User: The target is a PAS domain S-box protein from Nostocales, with this sequence: MCLELEPSQNILQSGQNQTLKSVKIDAKILQSLQLMLRGDRVAFVELIECYLTETPRLVQDISTAITTQDAQTLLNTAHQLKSSSASVGAIALAQLCKVLEAQGCSSKLENSLELISQLYQEYEQVKTALEKELAKEIP
The binder is a 69-residue minibinder that starts as: FKRRKLTKEERKKRRERIKRDFGRFGIRIYKVIKRIIRKENPDDEDTDEDELDELLDAFMDFMFEILDQ

Predicted starting complex, target first:
Amino acid sequence: MCLELEPSQNILQSGQNQTLKSVKIDAKILQSLQLMLRGDRVAFVELIECYLTETPRLVQDISTAITTQDAQTLLNTAHQLKSSSASVGAIALAQLCKVLEAQGCSSKLENSLELISQLYQEYEQVKTALEKELAKEIP
Amino acid sequence: FKRRKLTKEERKKRRERIKRDFGRFGIRIYKVIKRIIRKENPDDEDTDEDELDELLDAFMDFMFEILDQ
């Protein structure tokens, strides 16, 4: 737990609902994904739903790998979740996975135990944000 | 500006890399992109493979840019 993004420097008055530091999905990255899919809304929804379906398993597998001291599974699973999270704009989750990946690579899993609750909490926040994005695409 | 056409072995390595790096999400990426391209060219298998190669390479380049930040 040695890497954390700091809140945005651009803070507006709270009455205008400035929440820049709580943004869980990078809108520019998500828009880039949509453009790469040629604006195909069905394809976009399908990929986001696939992410939401598969990620709980990856999070559980990471947690299990940490508690059973399985460095190789931690490395491989964190790598996959890092990549998929980055592709949907979930950068904070991707950065947490980068830390977990490094711990799996170095086989220093004792430092990983405290990250399990952060992993579940971060995923729940990402899930909520992506479900809001899906609501914009599904009438 | 076009990339060189990939050999069958190069396409296999790319698909294995996508599966390794993204797991099941990668399989879905591959299927979705293939479907988008075939929607435009339903009867042209050779053109589909070249366009699939280009779009998958662009997706991988996009990912490397994000992860290298």
């Amino acid at each position: 737990m040695c890497l954390e993004l700091e809140p945005s420097q651009n803070i507006l008055q709270s009455g205008q609902n400035q929440t820049l530091k709580s943004v869980k999905i990078d809108a520019k990255i998500l828009q880039s994904l949509q453009l790469m899919l040629r604006g195909d809304r069905v394809a976009f929804v399908e990929l986001i739903e696939c992410y939401l379906t598969e990620t709980p398993r990856l999070v559980q597998d990471i947690s299990t790998a940490i508690t059973t001291q399985d460095a190789q599974t931690l490395l491989n699973t964190a790598h996959q979740l890092k990549s998929s999270s980055a592709s949907v704009g979930a950068i904070a989750l991707a950065q947490l996975c980068k830390v977990l990946e490094a711990q799996g690579c170095s086989s220093k899993l004792e430092n990983s135990l405290e990250l399990i609750s952060q992993l579940y909490q971060e995923y729940e926040q990402v899930k909520t944000a992506l479900e809001k994005e899906l609501a914009k695409e599904i009438p | 500006f076009k990339r060189r056409k990939l050999t069958k072995e190069e396409r296999k390595k790319r698909r294995e890399r996508i599966k390794r790096d993204f797991g099941r999400f990668g399989i879905r990426i591959y299927k979705v992109i293939k479907r988008i391209i075939r929607k435009e060219n339903p009867d042209d298998e050779d053109t589909d493979e070249d366009e699939l190669d280009e779009l998958l390479d662009a997706f991988m380049d996009f990912m490397f840019e994000i992860l290298d930040q």
Where on the target does it sit, and what holds it there?

Advisor: It sits on a helical face of the target. One part is greasy, with I29, L33, M36, L37, A43, L47 and A86. Beside it lie a small polar patch (H79, Q80, S83, S84, S87) and two acids, E46 and E54. The binder answers with three helices. The end of helix 1 places D21 and F22 by the polar patch. Helix 2 runs F25, I29, V32 and I36 along the greasy part, with R24, R28 and R35 paired to the acids. Helix 3 adds F59, F62, M63, I66 and L67. These structures, and every outcome we discuss, are computed; nothing here has been measured.

User: Round 1 makes two mutations, R20A/R28K. Is the R20A/R28K variant a weaker or stronger partner for the target?

Advisor: Apparently neither; the two are predicted to be level, so the working design stays as it was. R20 meets target Q80 through its backbone, and A20 keeps that hydrogen bond. K28 keeps the salt bridge to target E46 and still rests on L47 and C50. The likely reason is that lysine preserves the positive charge.

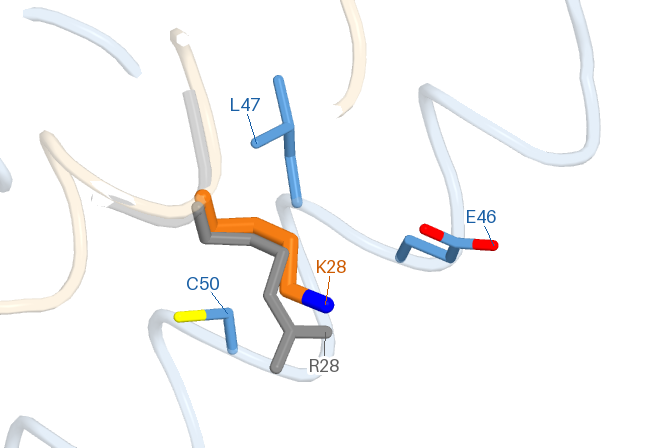
R28K beside target residues E46, L47 and C50, with the old side chain in gray, the new one in orange and the target in blue. These views use one predicted model apiece and draw its polar contacts as dashes; the discussion ignores those that don't recur across predictions.

User: Round 2 goes further at that position, with R28A/F62L. Does R28A/F62L reduce binding to the target?

Advisor: No, predicted binding holds, though without a gain, so neither mutation is kept. A28 loses the salt bridge to target E46 and touches only C50. L62 gives up most of what F62 had against target I29, S32 and M36. The contacts don't explain why so much loss costs so little; F25 reaching target S87 may offset a part of it.

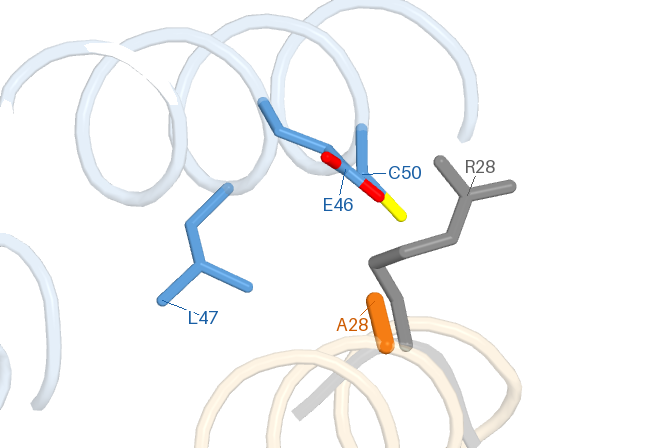
R28A beside target residues E46, L47 and C50.

User: Round 3 is G23N, in the loop between helices 1 and 2. What's the binding outcome of G23N?

Advisor: A reduction, by the prediction, and G23 stays. G23 only grazes target Q80, whereas N23 settles against it, and binder I66 also reaches target I91. Since contacts are gained, they don't account for the drop. One inference is that glycine, having no side chain, suits this short turn better than a bulkier residue.

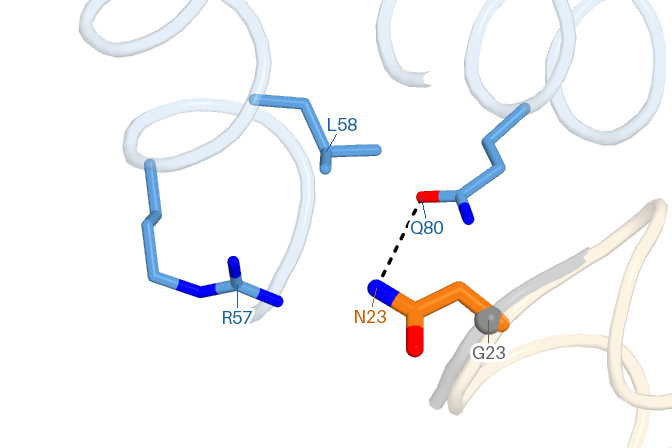
G23N beside target residues R57, L58 and Q80.

User: Round 4 is D21E, at the end of helix 1. If we introduced D21E, should we expect the binder to improve?

Advisor: No, expect no meaningful change, according to the prediction; D21 remains. D21 hydrogen-bonds to target H79 and rests against it, while its backbone bonds to S83. E21 does all of this too. Both side chains are acids, which probably explains the tie.

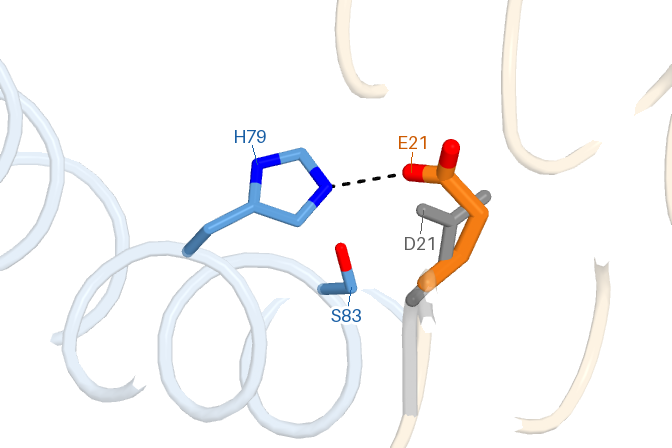
D21E beside target residues H79 and S83.

User: Round 5 changes neighbors in the middle of helix 2, V32L/I33M. Is the V32L/I33M variant a weaker or stronger partner for the target?

Advisor: Stronger, it appears from the prediction, and both mutations carry forward into the working design. L32 covers the same target residues as V32: A43, E46 and L47. M33, like I33, only brushes L37. F25 loses C50 and R28 no longer rests on E46, so the contact list doesn't show where the gain comes from. Leucine's larger greasy side chain may fill the site better, but the pair was tried together and neither can take the credit.

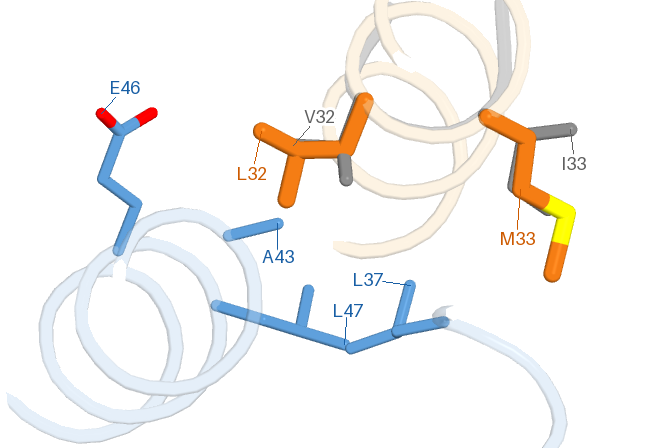
V32L and I33M beside target residues L37, A43, E46 and L47.

User: Round 6 tries R20A by itself on that new working design. Does R20A reduce binding to the target?

Advisor: No, binding is predicted to hold at the same level, and R20 is retained. The hydrogen bond to target Q80 comes from the backbone, so it survives the loss of the long charged side chain. That side chain seems to contribute little here.

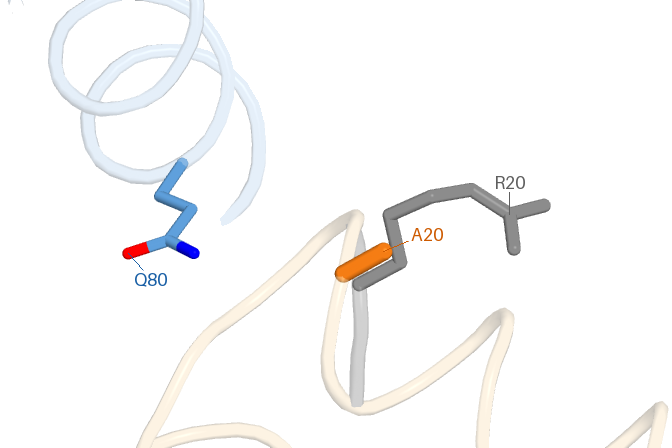
R20A beside target residue Q80.

User: Round 7 is L6A, in the loop near the binder's start. What's the binding outcome of L6A?

Advisor: No meaningful shift is predicted, and L6 stays. Neither L6 nor A6 has a lasting contact with the target, which fits the flat result.

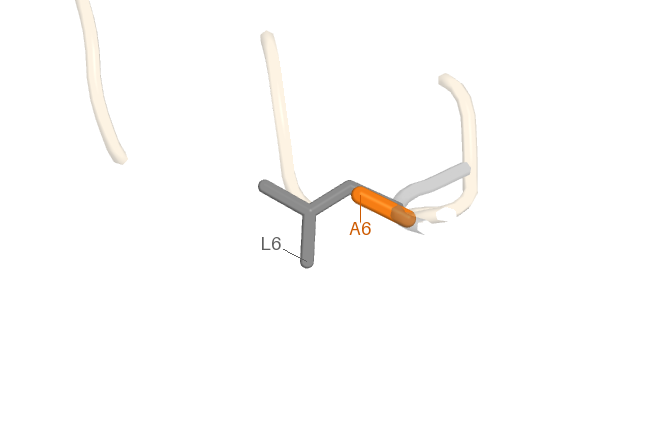
L6A, with no target residue close enough to be drawn.

User: Round 8 joins a mutation on helix 2 to one on helix 3, K39M/F62Y. If we introduced K39M/F62Y, should we expect the binder to improve?

Advisor: No, the prediction shows no meaningful change, and the working design is unaltered. M39 cannot keep K39's salt bridge to target D40. Y62 lets go of I29 but stays against S32 and M36, and adds a hydrogen bond to S32. That new polar contact may offset the lost charge pair, though the two mutations can't be separated here.

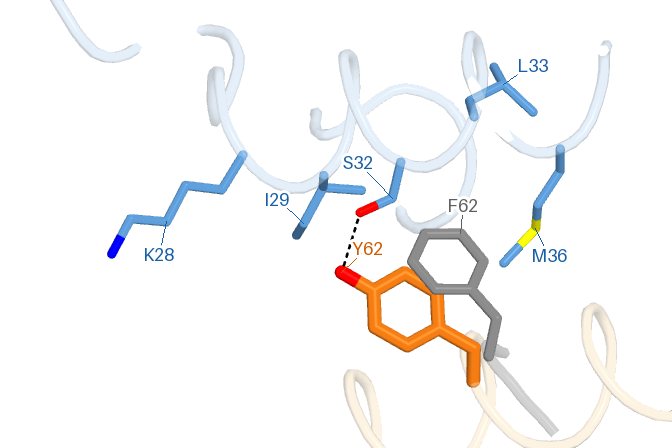
F62Y beside target residues K28, I29, S32, L33 and M36.

User: Round 9 returns to position 62 with I37V/F62L. Is the I37V/F62L variant a weaker or stronger partner for the target?

Advisor: Apparently neither, by the prediction, so both original residues stay. I37 only skims target R38, and V37 loses even that. L62 keeps M36 but drops I29 and S32. Leucine is still greasy, which may be enough beside M36.

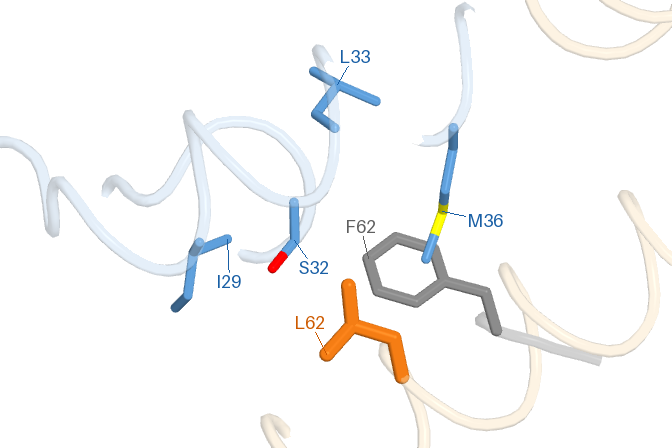
F62L beside target residues I29, S32, L33 and M36.

User: Round 10 is R24P/I29V, both on helix 2. Does R24P/I29V reduce binding to the target?

Advisor: No, predicted binding holds, and the working design is unchanged. R24 lies against target E54 but has a like charge, R57, close by. P24 still rests on E54, and V29 still covers L47 as I29 did. Residue 24 is at the very start of the helix, where proline is usually tolerated, and that may be why the swap does no harm.

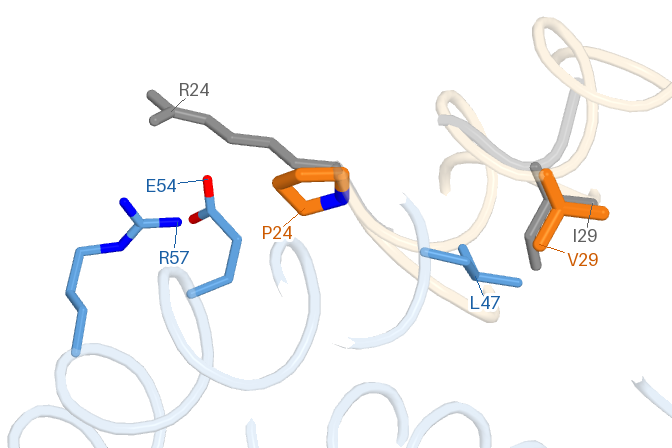
R24P and I29V beside target residues L47, E54 and R57.

User: Round 11 is I36M, further along helix 2. What's the binding outcome of I36M?

Advisor: A reduction is predicted, so I36 stays. I36 lies against target L37, R38, D40 and A43; M36 keeps only L37 and D40. Nearby, R28 gains a salt bridge to E54 but leaves L47, and D21 no longer rests on H79. Methionine is greasy too, so the problem is probably shape: its longer, floppier chain seems to cover this spot less well.

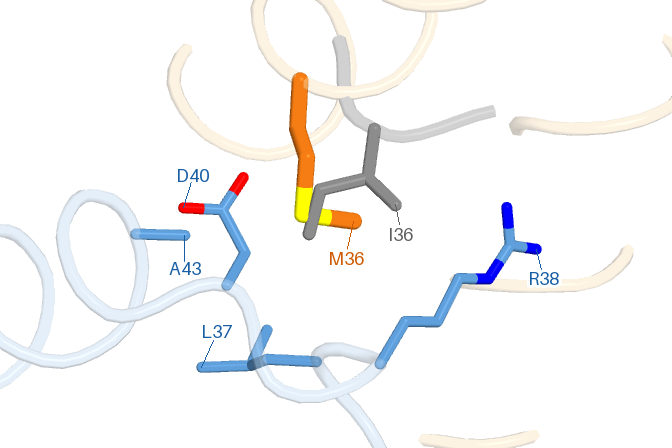
I36M beside target residues L37, R38, D40 and A43.

User: Round 12 puts a proline inside helix 2, with K19L/L32P. If we introduced K19L/L32P, should we expect the binder to improve?

Advisor: No, no meaningful change is expected from the prediction, and neither mutation is adopted. L19 grazes target Q80 just as K19 did. P32 holds A43 and E46 but loses L47, while R28 picks up a salt bridge to E54. Proline usually disturbs the middle of a helix, so the level result is surprising, and the contacts don't settle it.

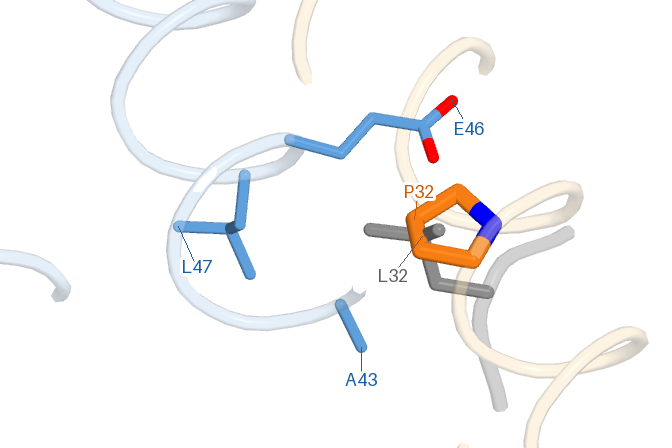
L32P beside target residues A43, E46 and L47.

User: Round 13 is N41F, in the loop after helix 2. Is the N41F variant a weaker or stronger partner for the target?

Advisor: Stronger, it appears from the prediction, and N41F joins V32L/I33M in the working design. Yet neither N41 nor F41 has a lasting contact with the target. The one gain listed is binder L55 coming to rest on target M36. An aromatic residue here may help indirectly, by steadying the binder's own fold, but that is only an inference.

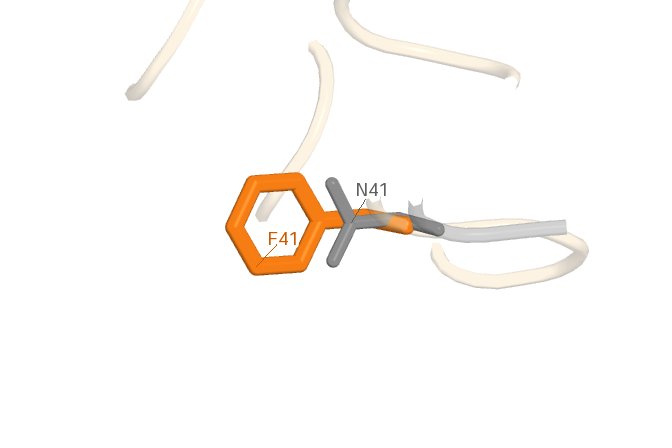
N41F, with no target residue close enough to be drawn.

User: Round 14 is F22N, at the end of helix 1. Does F22N reduce binding to the target?

Advisor: Yes, it reduces it by a large margin in the prediction, and F22 stays. F22 lies against target S83 and S84; N22 merely skims Q80 and S83. Next door, D21 loses its hydrogen bonds to H79 and S83. Swapping a large aromatic side chain for a small polar one probably removes an anchor.

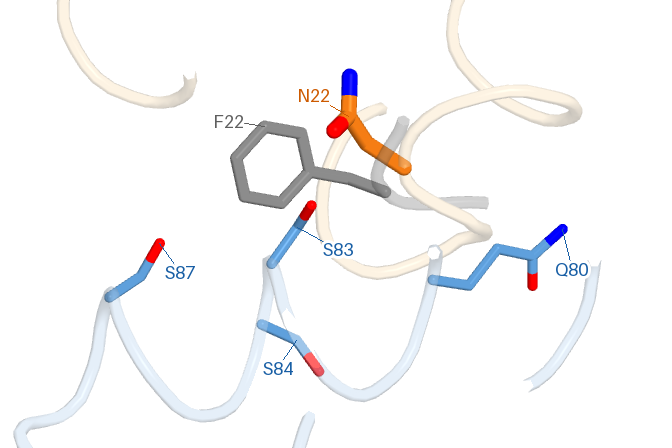
F22N beside target residues Q80, S83, S84 and S87.

User: Round 15 is K12E, a charge reversal on helix 1. What's the binding outcome of K12E?

Advisor: No meaningful shift, says the prediction, and K12 remains. Neither the lysine nor the glutamate has a lasting contact with the target, so the reversed charge has no close partner to affect.

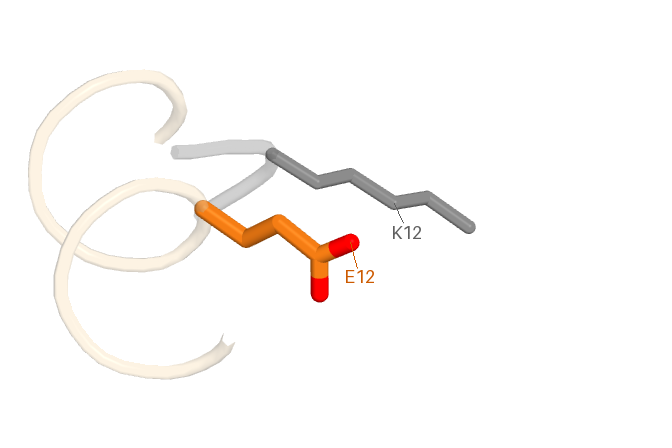
K12E, with no target residue close enough to be drawn.

User: Round 16 is K39R/F62M. If we introduced K39R/F62M, should we expect the binder to improve?

Advisor: No, expect no meaningful change, as predicted, and the working design keeps K39 and F62. K39 now has no lasting contact, while R39 forms a salt bridge to target D40. M62 holds M36 but leaves I29 and S32. The gain and the loss may cancel.

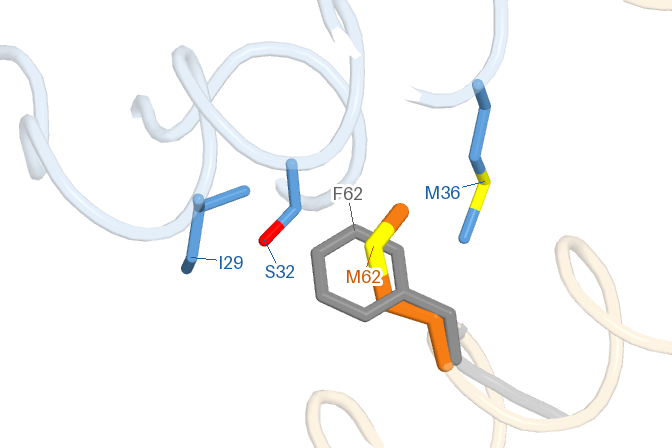
F62M beside target residues I29, S32 and M36.

User: Round 17 pairs F22N with a mutation on helix 3, as F22N/I66L. Is the F22N/I66L variant a weaker or stronger partner for the target?

Advisor: Weaker, it appears, and by a lot in the prediction; neither mutation is kept. L66 rests on target I29 and A86 exactly as I66 does. N22 again only grazes the serines. F22N alone gave a similarly large drop, so it is the likely cause.

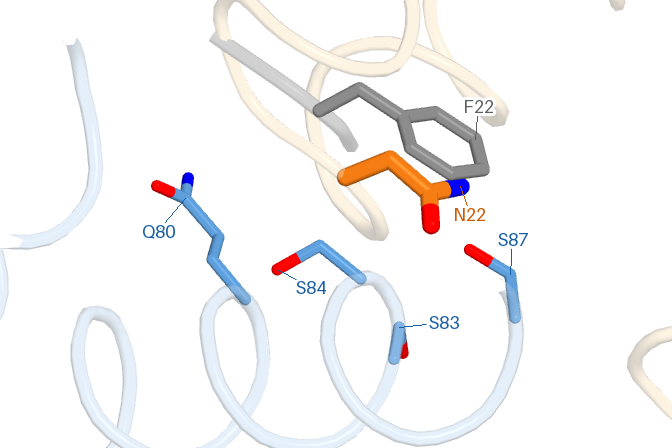
F22N beside target residues Q80, S83, S84 and S87.

User: Round 18 isolates K39R. Does K39R reduce binding to the target?

Advisor: No, binding is predicted to hold, but it doesn't rise, so K39 stays. R39 regains a salt bridge to target D40. A single charge pair seems to add little here, perhaps because water competes for exposed charges.

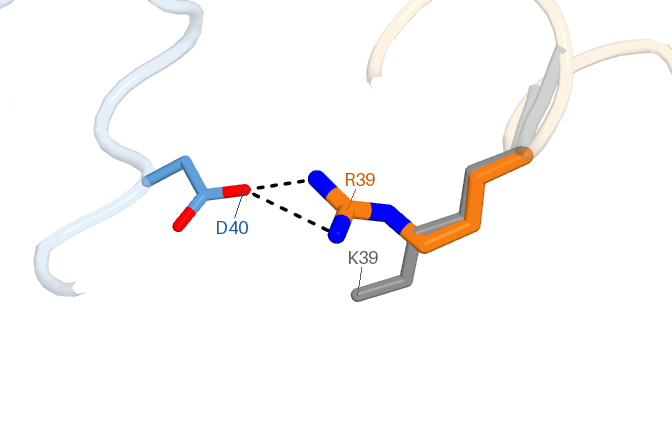
K39R beside target residue D40.

User: Round 19 is R14A/F22N. What's the binding outcome of R14A/F22N?

Advisor: A large reduction is predicted, and the working design stands. Position 14 has no lasting target contact before or after. N22 does form a hydrogen bond to target S83 this time, yet that doesn't make up for the lost aromatic bulk.

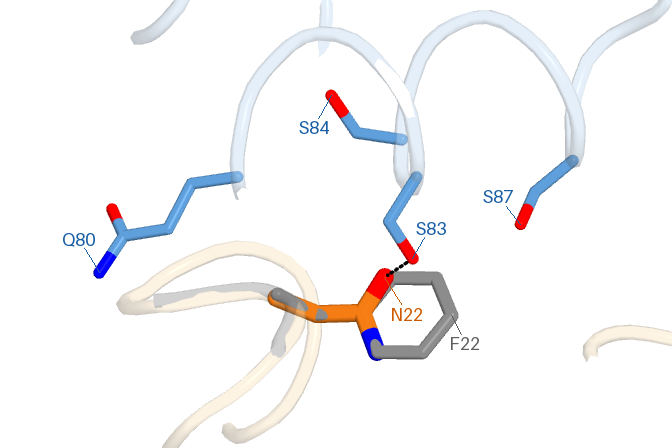
F22N beside target residues Q80, S83, S84 and S87.

User: Which design is the best overall, then?

Advisor: The one carrying V32L, I33M and N41F, predicted to be far better than the start, with a confidently modelled interface. Its sequence is: FKRRKLTKEERKKRRERIKRDFGRFGIRIYKLMKRIIRKEFPDDEDTDEDELDELLDAFMDFMFEILDQ

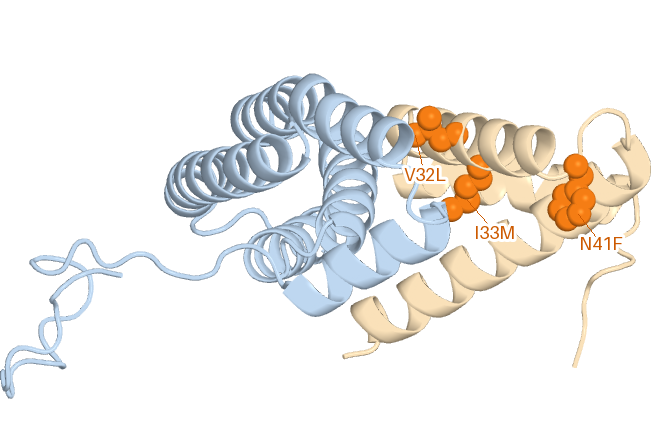
The whole final complex, target in pale blue and binder in pale orange, with the side chains changed by V32L, I33M and N41F as orange spheres.

User: What does this target want from a binder?

Advisor: The predictions favor a large aromatic side chain at position 22, against target S83 and S84. Asparagine there fails heavily every time, even when it hydrogen-bonds to S83. They favor glycine at 23, and a compact, branched greasy residue at 36, where isoleucine covers L37, R38 and D40 and methionine does worse.

At 32, a greasy side chain suits A43, E46 and L47. Leucine came in with I33M, so its own share is unknown, and proline was tolerated alongside K19L. Phenylalanine at 41 helps without touching the target, a reminder that residues outside the interface can matter.

Other positions are forgiving. At 62, beside M36, leucine, tyrosine and methionine all came out level with phenylalanine, though always with a partner mutation. Position 21 accepts either acid. A positive charge at 28 suits E46, but losing it cost nothing visible when paired with F62L. Restoring the salt bridge from 39 to D40 brought no gain.

So the predictions favor protecting the aromatic anchor and the greasy stripe before adding surface charges, and avoiding a polar residue at 22, asparagine at 23 and methionine at 36. Whether any of these designs really binds remains unknown.